Design review of an antibody Fv against a Holdemania helix-turn-helix protein

Target, a DNA-binding helix-turn-helix protein from Holdemania (possibly one domain of it): MSKEKKDHVDYCLLGQRVRRARMKLNLTQEVLAEKVGVSIPTISHIETGTNKVSLELFVSIANALNVTPDELIMDSVPKLTAFYMKDIREELKDCSPAEYKILTEMLASMKAALRRYPRNNEDE

Starting Fv, numbered sequentially along each chain: VH: QVQLVQSGSEVKKPGASVTVSCKASGYTFTDLSIHWVRQAPGQGLEWIGWIPSYSFYINYGQKFEDRVSMTRETSISTAYMELRSLRSDDTAVYYCLTRIYEQQILFDYWGQGTLVTVSS VL: DIQMTQSPSTLSASVGDRVTITCRASQTVGEYVAWYQQKPGKAPNILIYKSSNLVNGVPARFSGGGSGTEFTLTISGLQPDDFATYYCQQYLSAPRTFGQGTKVEIK

Structure prediction before any mutation:
């Protein structure tokens, strides 16, 4: 039973990302608990969002799962929009100056359109 | 094959400290969680604590929390356990061990043991 | 701390016997119990993990069972090599406590 969200961190979504990353590596909760030095129920409760993960344990889990911390917490950090800059950089790296100018103008227009709908400004 | 090779036996006086080393080979050292267990002569096994591979949490048994430190030196693939303020009832064989899961199969490796004798 | 209580402390048996060792936890540990065998002067060897899973290379005459607070190790058809001391261990949470041990001796 998940708790009502009252914090800046959505521990249910964080827990789901931990679970997915663990399962991608074919690890059991038992194995992850061994790697990070906690009880097996601690892993289960983190993955279901029942317990708040401490900062130290959160980092240990990210390292044990070979993922970045932002991959686990991005749902709770709205300014991680810059996280997508890597993908944008890859798309733009072979653009001519003219192509770049057109793309930036289109991006500005798209941004303006998105800001016309107040329910779509979760940033505020 | 993982091998855990421990330092040699030690004789200490009450109040001193001892450090037991555990050198690992045959596996990526940074992926090993190292547990420490002791066995007094003619007695059972007692879990002391562990240093996990991917954690800032070092868990010690409550009995040892004030007197034990566990560290590791990755460059030489070696874990250490220091037990301070030794008493005669700390006389025991001290083991390091690790558990590894490969393709869901458990492997359990123990060091050869280090006898620590505390006597006046 | 979770206490693990083994019984009996000592067990006398003959080759071919069926022996059962019991381990009780002071609170639920789910299925997270391991069983170890130790011979004099040697480090322990794991036999069983997660209550009933036989470790690779362990003879099929060893079996484990139980969950929650009560666990058993059974040796069916005791062999000369099985005279040793046996320990249960809970590993649900730290400290990963051991039982007191059960010495299996020749009758």
């Amino acid at each position: 039973m998940s708790k009502e969200k009252k914090d800046h961190v959505d521990y249910c979504l964080l827990g789901q990302r931990v679970r997915r990353a663990r399962m991608k590596l074919n690890l059991t909760q038992e194995v992850l608990a061994e790697k990070v030095g906690v009880s097996i129920p601690t892993i289960s409760h983190i993955e279901t969002g029942t317990n708040k993960v401490s900062l130290e344990l959160f980092v240990s889990i990210a390292n044990a799962l070979n993922v970045t911390p932002d991959e686990l917490i991005m749902d709770s950090v709205p300014k991680l929009t810059a996280f997508y800059m890597k993908d944008i950089r890859e798309e733009l790296k072979d653009c001519s100056p003219a192509e770049y100018k057109i793309l930036t103008e289109m991006l500005a227009s798209m941004k303006a359109a998105l800001r016309r709908y107040p329910r779509n400004n979760e940033d505020e | 094959q993982v091998q855990l090779v421990q330092s040699g036996s030690e004789v200490k006086k009450p109040g001193a400290s001892v450090t037991v080393s555990c050198k690992a080979s045959g596996y990526t050292f940074t992926d090993l969680s190292i547990h420490w267990v002791r066995q007094a002569p003619g007695q059972g096994l007692e879990w002391i604590g562990w240093i996990p591979s991917y954690s800032f949490y070092i868990n010690y048994g409550q009995k040892f929390e004030d007197r034990v430190s566990m560290t590791r030196e990755t460059s030489i693939s070696t874990a250490y356990m220091e037990l301070r303020s030794l008493r005669s009832d700390d006389t025991a064989v001290y083991y390091c061990l690790t558990r590894i899961y490969e393709q869901q199969i458990l492997f359990d490796y123990w060091g050869q043991g280090t006898l620590v004798t505390v006597s006046s | 701390d979770i206490q693990m209580t083994q019984s009996p402390s000592t067990l006398s048996a003959s080759v071919g016997d069926r022996v059962t060792i019991t381990c009780r936890a002071s609170q639920t540990v789910g299925e997270y119990v391991a069983w170890y065998q130790q011979k004099p002067g040697k480090a322990p060897n794991i036999l069983i993990y997660k209550s009933s899973n036989l470790v690779n290379g362990v003879p099929a005459r060893f079996s484990g069972g139980g969950s929650g607070t009560e666990f058993t190790l059974t040796i069916s058809g005791l062999q000369p090599d099985d005279f040793a001391t046996y320990y249960c261990q809970q590993y649900l949470s730290a400290p990963r406590t051991f039982g007191q041990g059960t010495k299996v001796e020749i009758k």

All structures and outcomes here come from computational prediction, and real binding may differ.

The first variant combined VH R99->N with VL Y32->M and Y91->N. R99 had grazed target E34, Y32 had packed against target E30 and I40, and Y91 had packed against and hydrogen-bonded to E30. It ranked far worse than the starting design, with no reliable pose. Removing both rings beside E30 may have cost too much support.

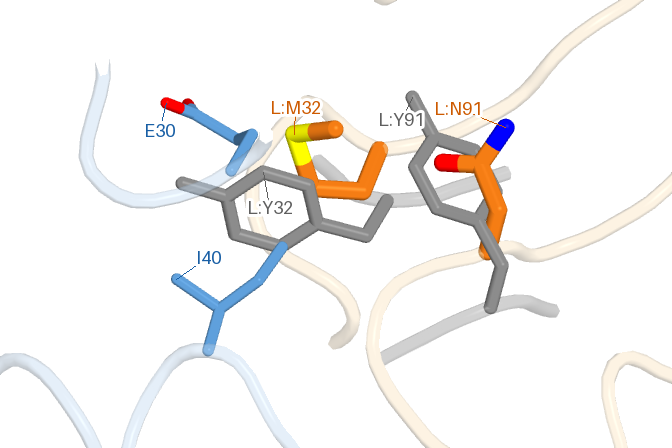
VL Y32->M and Y91->N are shown near target E30 and I40, with old side chains gray, new ones orange and target residues blue. These views use one predicted model apiece and draw its polar contacts as dashes; the text counts only contacts that most of the models share.

VH W50->Y and VL Y32->R came next, replacing a tryptophan that lay against target E34 and G37 and the tyrosine on E30 and I40. The pair ranked far worse and could not be placed with confidence. Arginine might have paired with E30, but charge apparently did not make up for the aromatic surface removed.

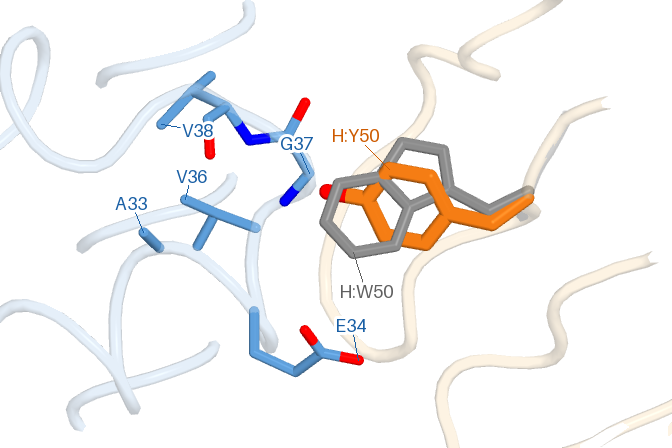
VH W50->Y, laid onto the earlier design's pose, is shown with target A33, E34, G37 and V38.

VL Y32->V shortened the same tyrosine, while VL R96->H replaced an arginine salt-bridged to target E34. This variant ranked worse, and its pose was uncertain. Histidine is shorter than arginine and mostly uncharged, so it was probably a poor partner for the glutamate.

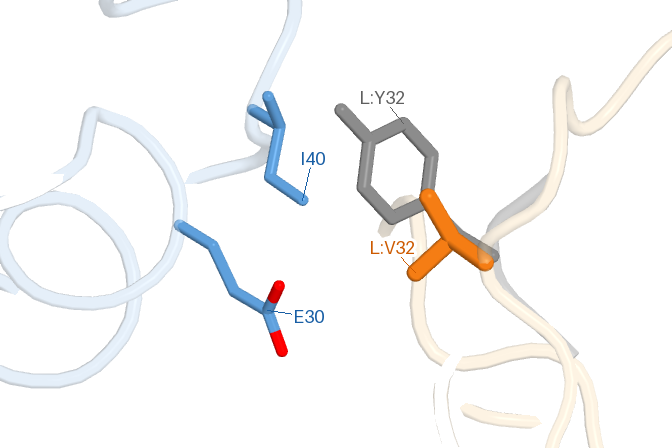
VL Y32->V is shown beside target E30 and I40.

VH S55->F was paired with VL L92->S. S55 had packed against target V36 and hydrogen-bonded to its backbone, while L92 had touched target P41 and made a backbone-to-backbone hydrogen bond with I40. The ranking was about the same, so the starting design remained the running best. F55 only brushed target S60, and S92 kept the backbone bond but left P41. VH Y101 and VL Y91 lost packing on target E30, perhaps offset by a new salt bridge to it from VL K50.

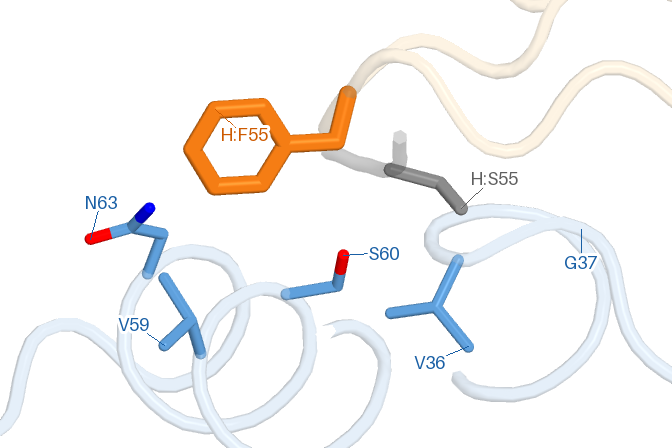
VH S55->F is shown among target V36, G37, S60 and N63.

Another variant made VH Y54->K, VH Y57->H and VL L92->Y. Y54 had packed against target K35, N63 and A64, with backbone hydrogen bonds to K35 and S60. Y57 had hydrogen-bonded to target S54 and rested on E56 and L57, and L92 had met I40 and P41. The variant ranked better, and all three edits were carried forward. K54 kept its contacts except N63, H57 only skimmed target G37 and E56, and Y92 retained leucine's contacts. VH W50 gained packing on target A33 and V38, and VL S93 hydrogen-bonded to target S39. The Fv may have settled closer to the target's G37 to S39 loop, though no single edit could be credited.

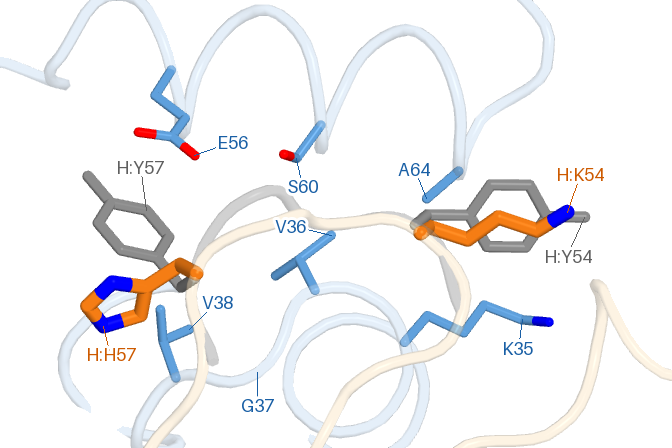
VH Y54->K and Y57->H are shown with target K35, G37, E56, S60 and A64.

On that new running best, VH R99->K changed a residue at the fringe of target E34, and VL S93->D replaced the serine bonded to target S39. The ranking hardly moved, and neither edit was kept. K99 stayed marginal, while D93 touched S39 without a hydrogen bond. VL A94 lost its backbone bond to S39 and VL Y91 gained packing on target I40, suggesting that these bonds to S39 were dispensable.

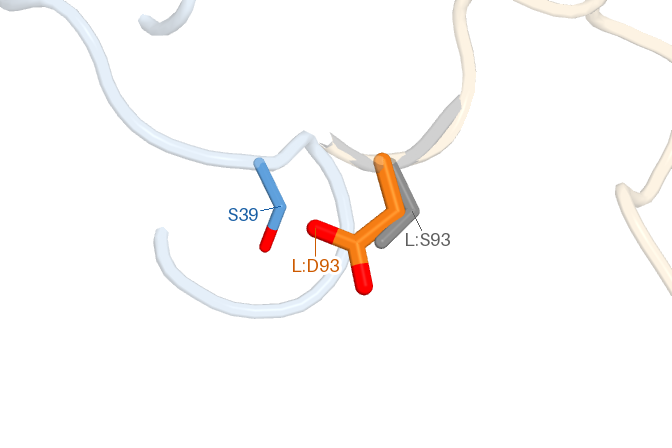
VL S93->D is shown next to target S39.

VH K54->M, VL Y32->R and VL S93->Q were tried together. K54 had contacted target K35, S60 and A64, Y32 had covered E30 and I40, and S93 had bonded to S39. The result ranked far worse, without a trustworthy pose. Y32->R had now appeared in two such variants, making it a suspect, although it was never tested alone.

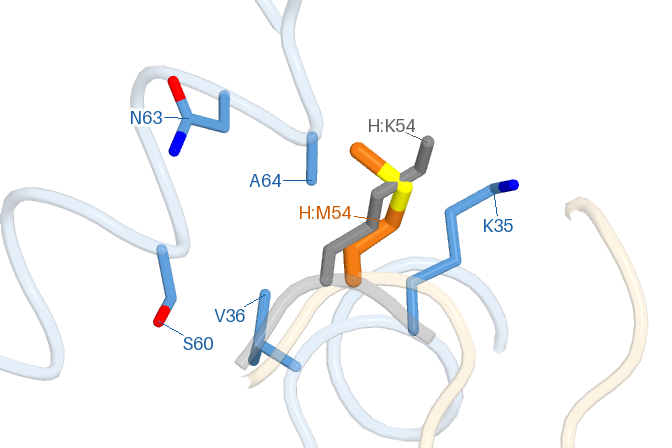
VH K54->M is shown near target K35, S60 and A64.

VH W50->N and VL R96->N altered two neighbors of target E34: the tryptophan spanning A33, E34, G37 and V38, and the salt-bridging arginine. This ranked worse. Neither asparagine held a stable contact, and VL S93 and A94 lost their bonds to target S39. The short amides probably lacked the reach to replace a broad ring and a long cation.

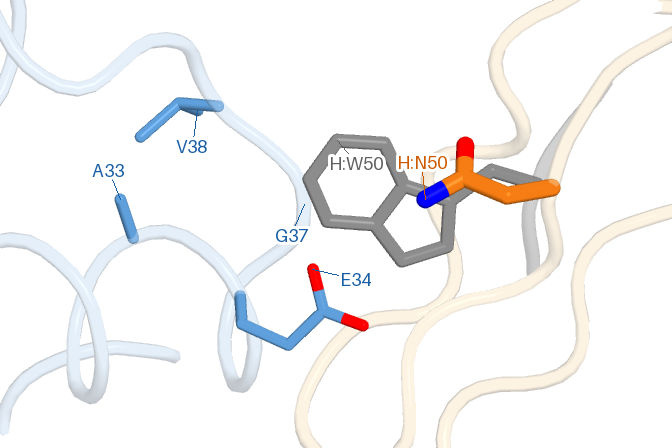
VH W50->N is shown facing target A33, E34, G37 and V38.

VL K50->R changed a lysine that just reached target E30, and VL Y92->F removed the hydroxyl from the ring on target P41. The variant ranked level with the running best and was not adopted. R50 formed a salt bridge with E30, while F92 kept both the P41 packing and the backbone bond to target I40. The hydroxyl seemed unnecessary, and the added salt bridge brought no evident gain.

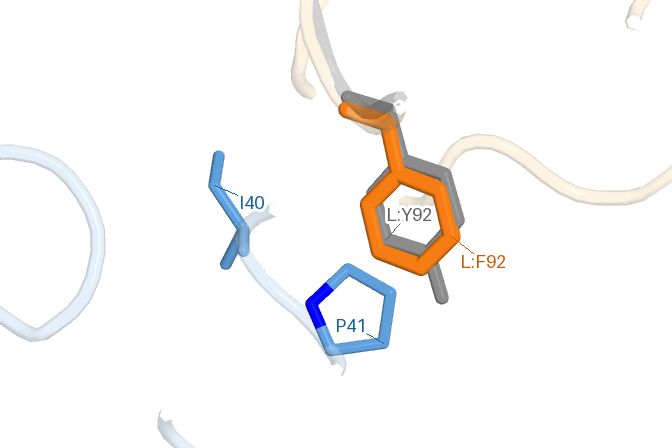
VL Y92->F is shown with target I40 and P41.

VH S33->L came with VL Y32->F. S33 had touched target E34 and hydrogen-bonded to its backbone, and Y32 had lain on E30 and I40. Together they ranked worse. F32 preserved the tyrosine's packing, but L33 gave up the hydrogen bond while packing on E34 and G37. VH W50 lost packing on target A33 and E34, and VH P52 on V36. Leucine was the likelier cause, its bulk perhaps pushing these neighbors away.

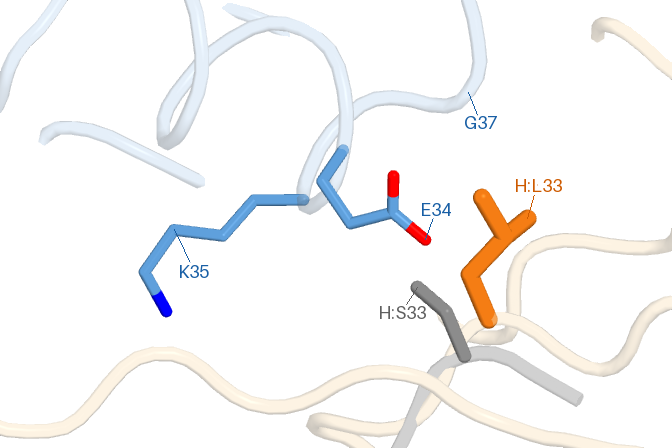
VH S33->L is shown against target E34, K35 and G37.

VH K54->Y and H57->Y restored the original tyrosines, alongside VH R99->K. K54 had contacted target K35, S60 and A64, whereas H57 had only grazed G37 and E56, and R99 had grazed E34. The combination ranked worse. Y54 regained target N63 and Y57 regained S54 and L57, but VH W50 left A33, and hydrogen bonds from VH S55 to S60 and VL S93 to S39 disappeared. Since R99->K had been tolerated before, one or both tyrosines probably favored a poorer fit despite their extra contacts.

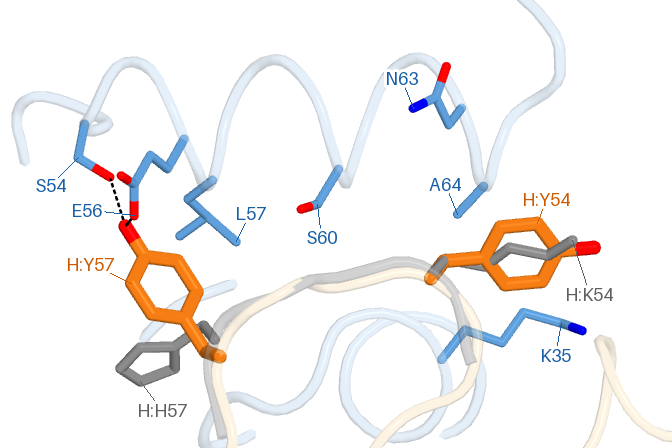
VH K54->Y and H57->Y are shown with target K35, S54, L57, N63 and A64.

VL Y91->F and A94->I edited a tyrosine that by now only packed on target E30 and an alanine whose backbone bonded to target S39. The pair ranked better and became the running best. F91 packed on target I40, and I94 on V38 and S39. VH H35 gained packing on target E34 and VL K50 on E30, while VH Y101 lost its contacts with E30 and VL S93 its bond to S39. Nonpolar contact with V38 and I40 plausibly outweighed the lost hydrogen bonds.

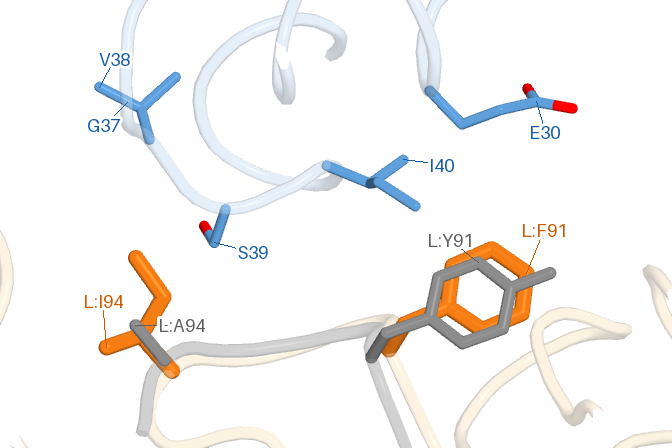
VL Y91->F and A94->I are shown with target E30, V38, S39 and I40.

VH W50->T, VH Y101->V and VL Y32->N then shrank three aromatics. W50 had covered target E34, G37 and V38 and bonded to the E34 backbone, Y101 had touched V31, and Y32 had touched E30 and I40. This variant ranked worse. T50 made no lasting contact, V101 kept V31, and N32 kept only I40. VL Y92 and I94 picked up contacts, but VH H35, VH S55 and VL F91 lost some, as though the missing rings had supported their neighbors.

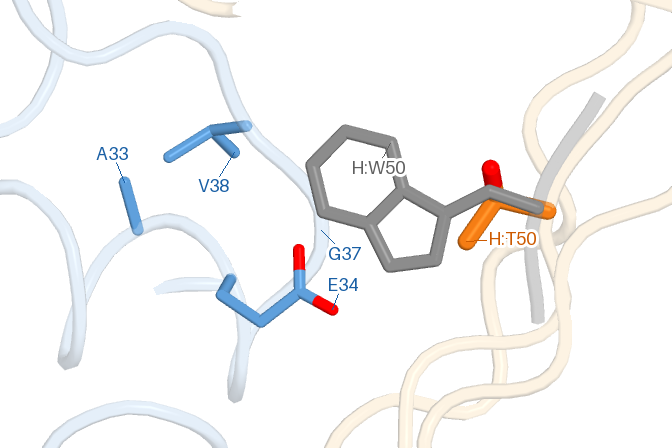
VH W50->T is shown opposite target A33, E34, G37 and V38.

VL Y92->F was repeated with VL I94->E, changing the residue on target I40 and P41 and the one on V38 and S39. The ranking was far worse. F92 kept its contacts, but E94 scarcely reached V38 and S39, and VH W50 lost its V38 packing and its bond to the target E34 backbone. Given the earlier tolerance of F92, the likely cause was a carboxylate beside nonpolar V38.

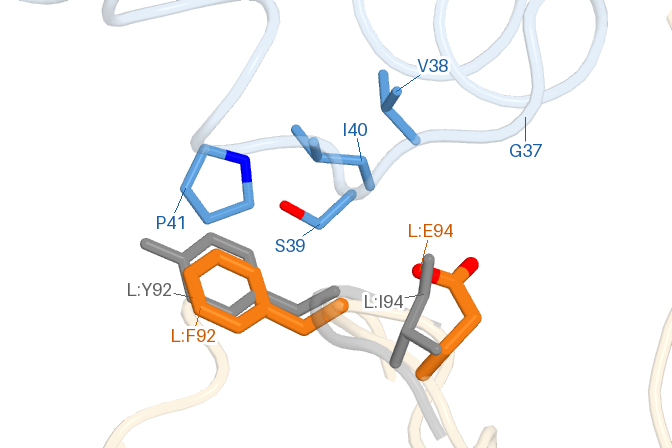
VL Y92->F and I94->E are shown along target V38, S39, I40 and P41.

VH S33->F, VL F91->W and VL Y92->E replaced the serine bonded to the target E34 backbone, the ring on I40 and the ring on P41. They ranked far worse, leaving no dependable pose. Crowding at VH 33 or VL 91, or charge against the proline, could each have contributed.

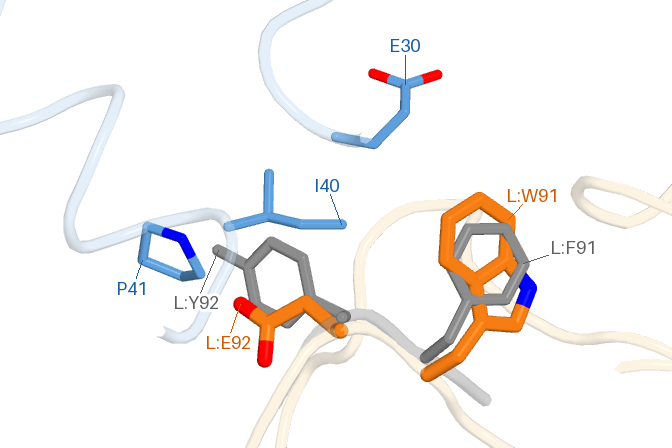
VL F91->W and Y92->E are shown near target E30, I40 and P41.

VH D31->E was combined with VL S93->D. D31 had made no consistent target contact, and S93 now only brushed target S39. The variant ranked better, and both edits were kept. E31 formed a salt bridge with target K35, while D93 remained peripheral. Glutamate's extra methylene probably brought the charge within reach of the lysine, though this edit was not isolated.

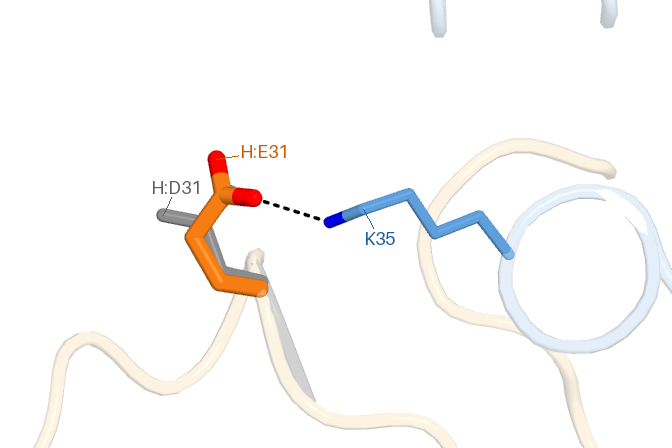
VH D31->E is shown with target K35.

That variant was the best overall and ranked far better than the start, with moderate confidence in its predicted interface. It carried VH D31->E, Y54->K and Y57->H, and VL Y91->F, L92->Y, S93->D and A94->I.

Final Fv: VH: QVQLVQSGSEVKKPGASVTVSCKASGYTFTELSIHWVRQAPGQGLEWIGWIPSKSFHINYGQKFEDRVSMTRETSISTAYMELRSLRSDDTAVYYCLTRIYEQQILFDYWGQGTLVTVSS VL: DIQMTQSPSTLSASVGDRVTITCRASQTVGEYVAWYQQKPGKAPNILIYKSSNLVNGVPARFSGGGSGTEFTLTISGLQPDDFATYYCQQFYDIPRTFGQGTKVEIK

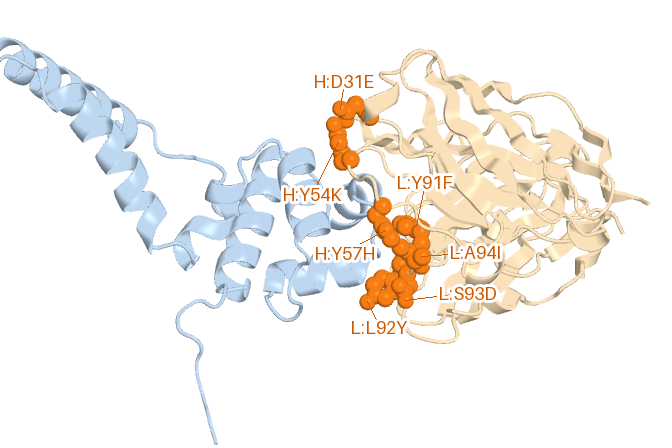
The final complex is shown with the target pale blue, the binder pale orange and side chains that differ from the start as orange spheres.

The predictions favored a binder centered on target E30 to P41, across two helices and the loop between them. Around target E34, they favored VL R96 for a salt bridge, VH H35 for a hydrogen bond, small polar VH S33 for the backbone, and broad VH W50 extending over G37 and V38. Target K35 suited a long acidic side chain at VH 31 and backbone bonds from VH S53 and K54, with K54 and H57 preferred as a pair over tyrosines. Target V38, I40 and P41 suited nonpolar packing from VL I94, F91 and an aromatic at 92, although serine at 92 was tolerated in one variant. VL Y32 covered target E30 and I40, with VL Y49 and K50 supplying polar partners for E30.

The changes to avoid, all inferred from combined edits, were shrinking VH W50, replacing VL Y32 or R96, adding bulk at VH 33, and putting glutamate at VL 94 or possibly 92. Extra contacts with target S54, L57 and N63 were not rewarded when they came at the expense of the central site.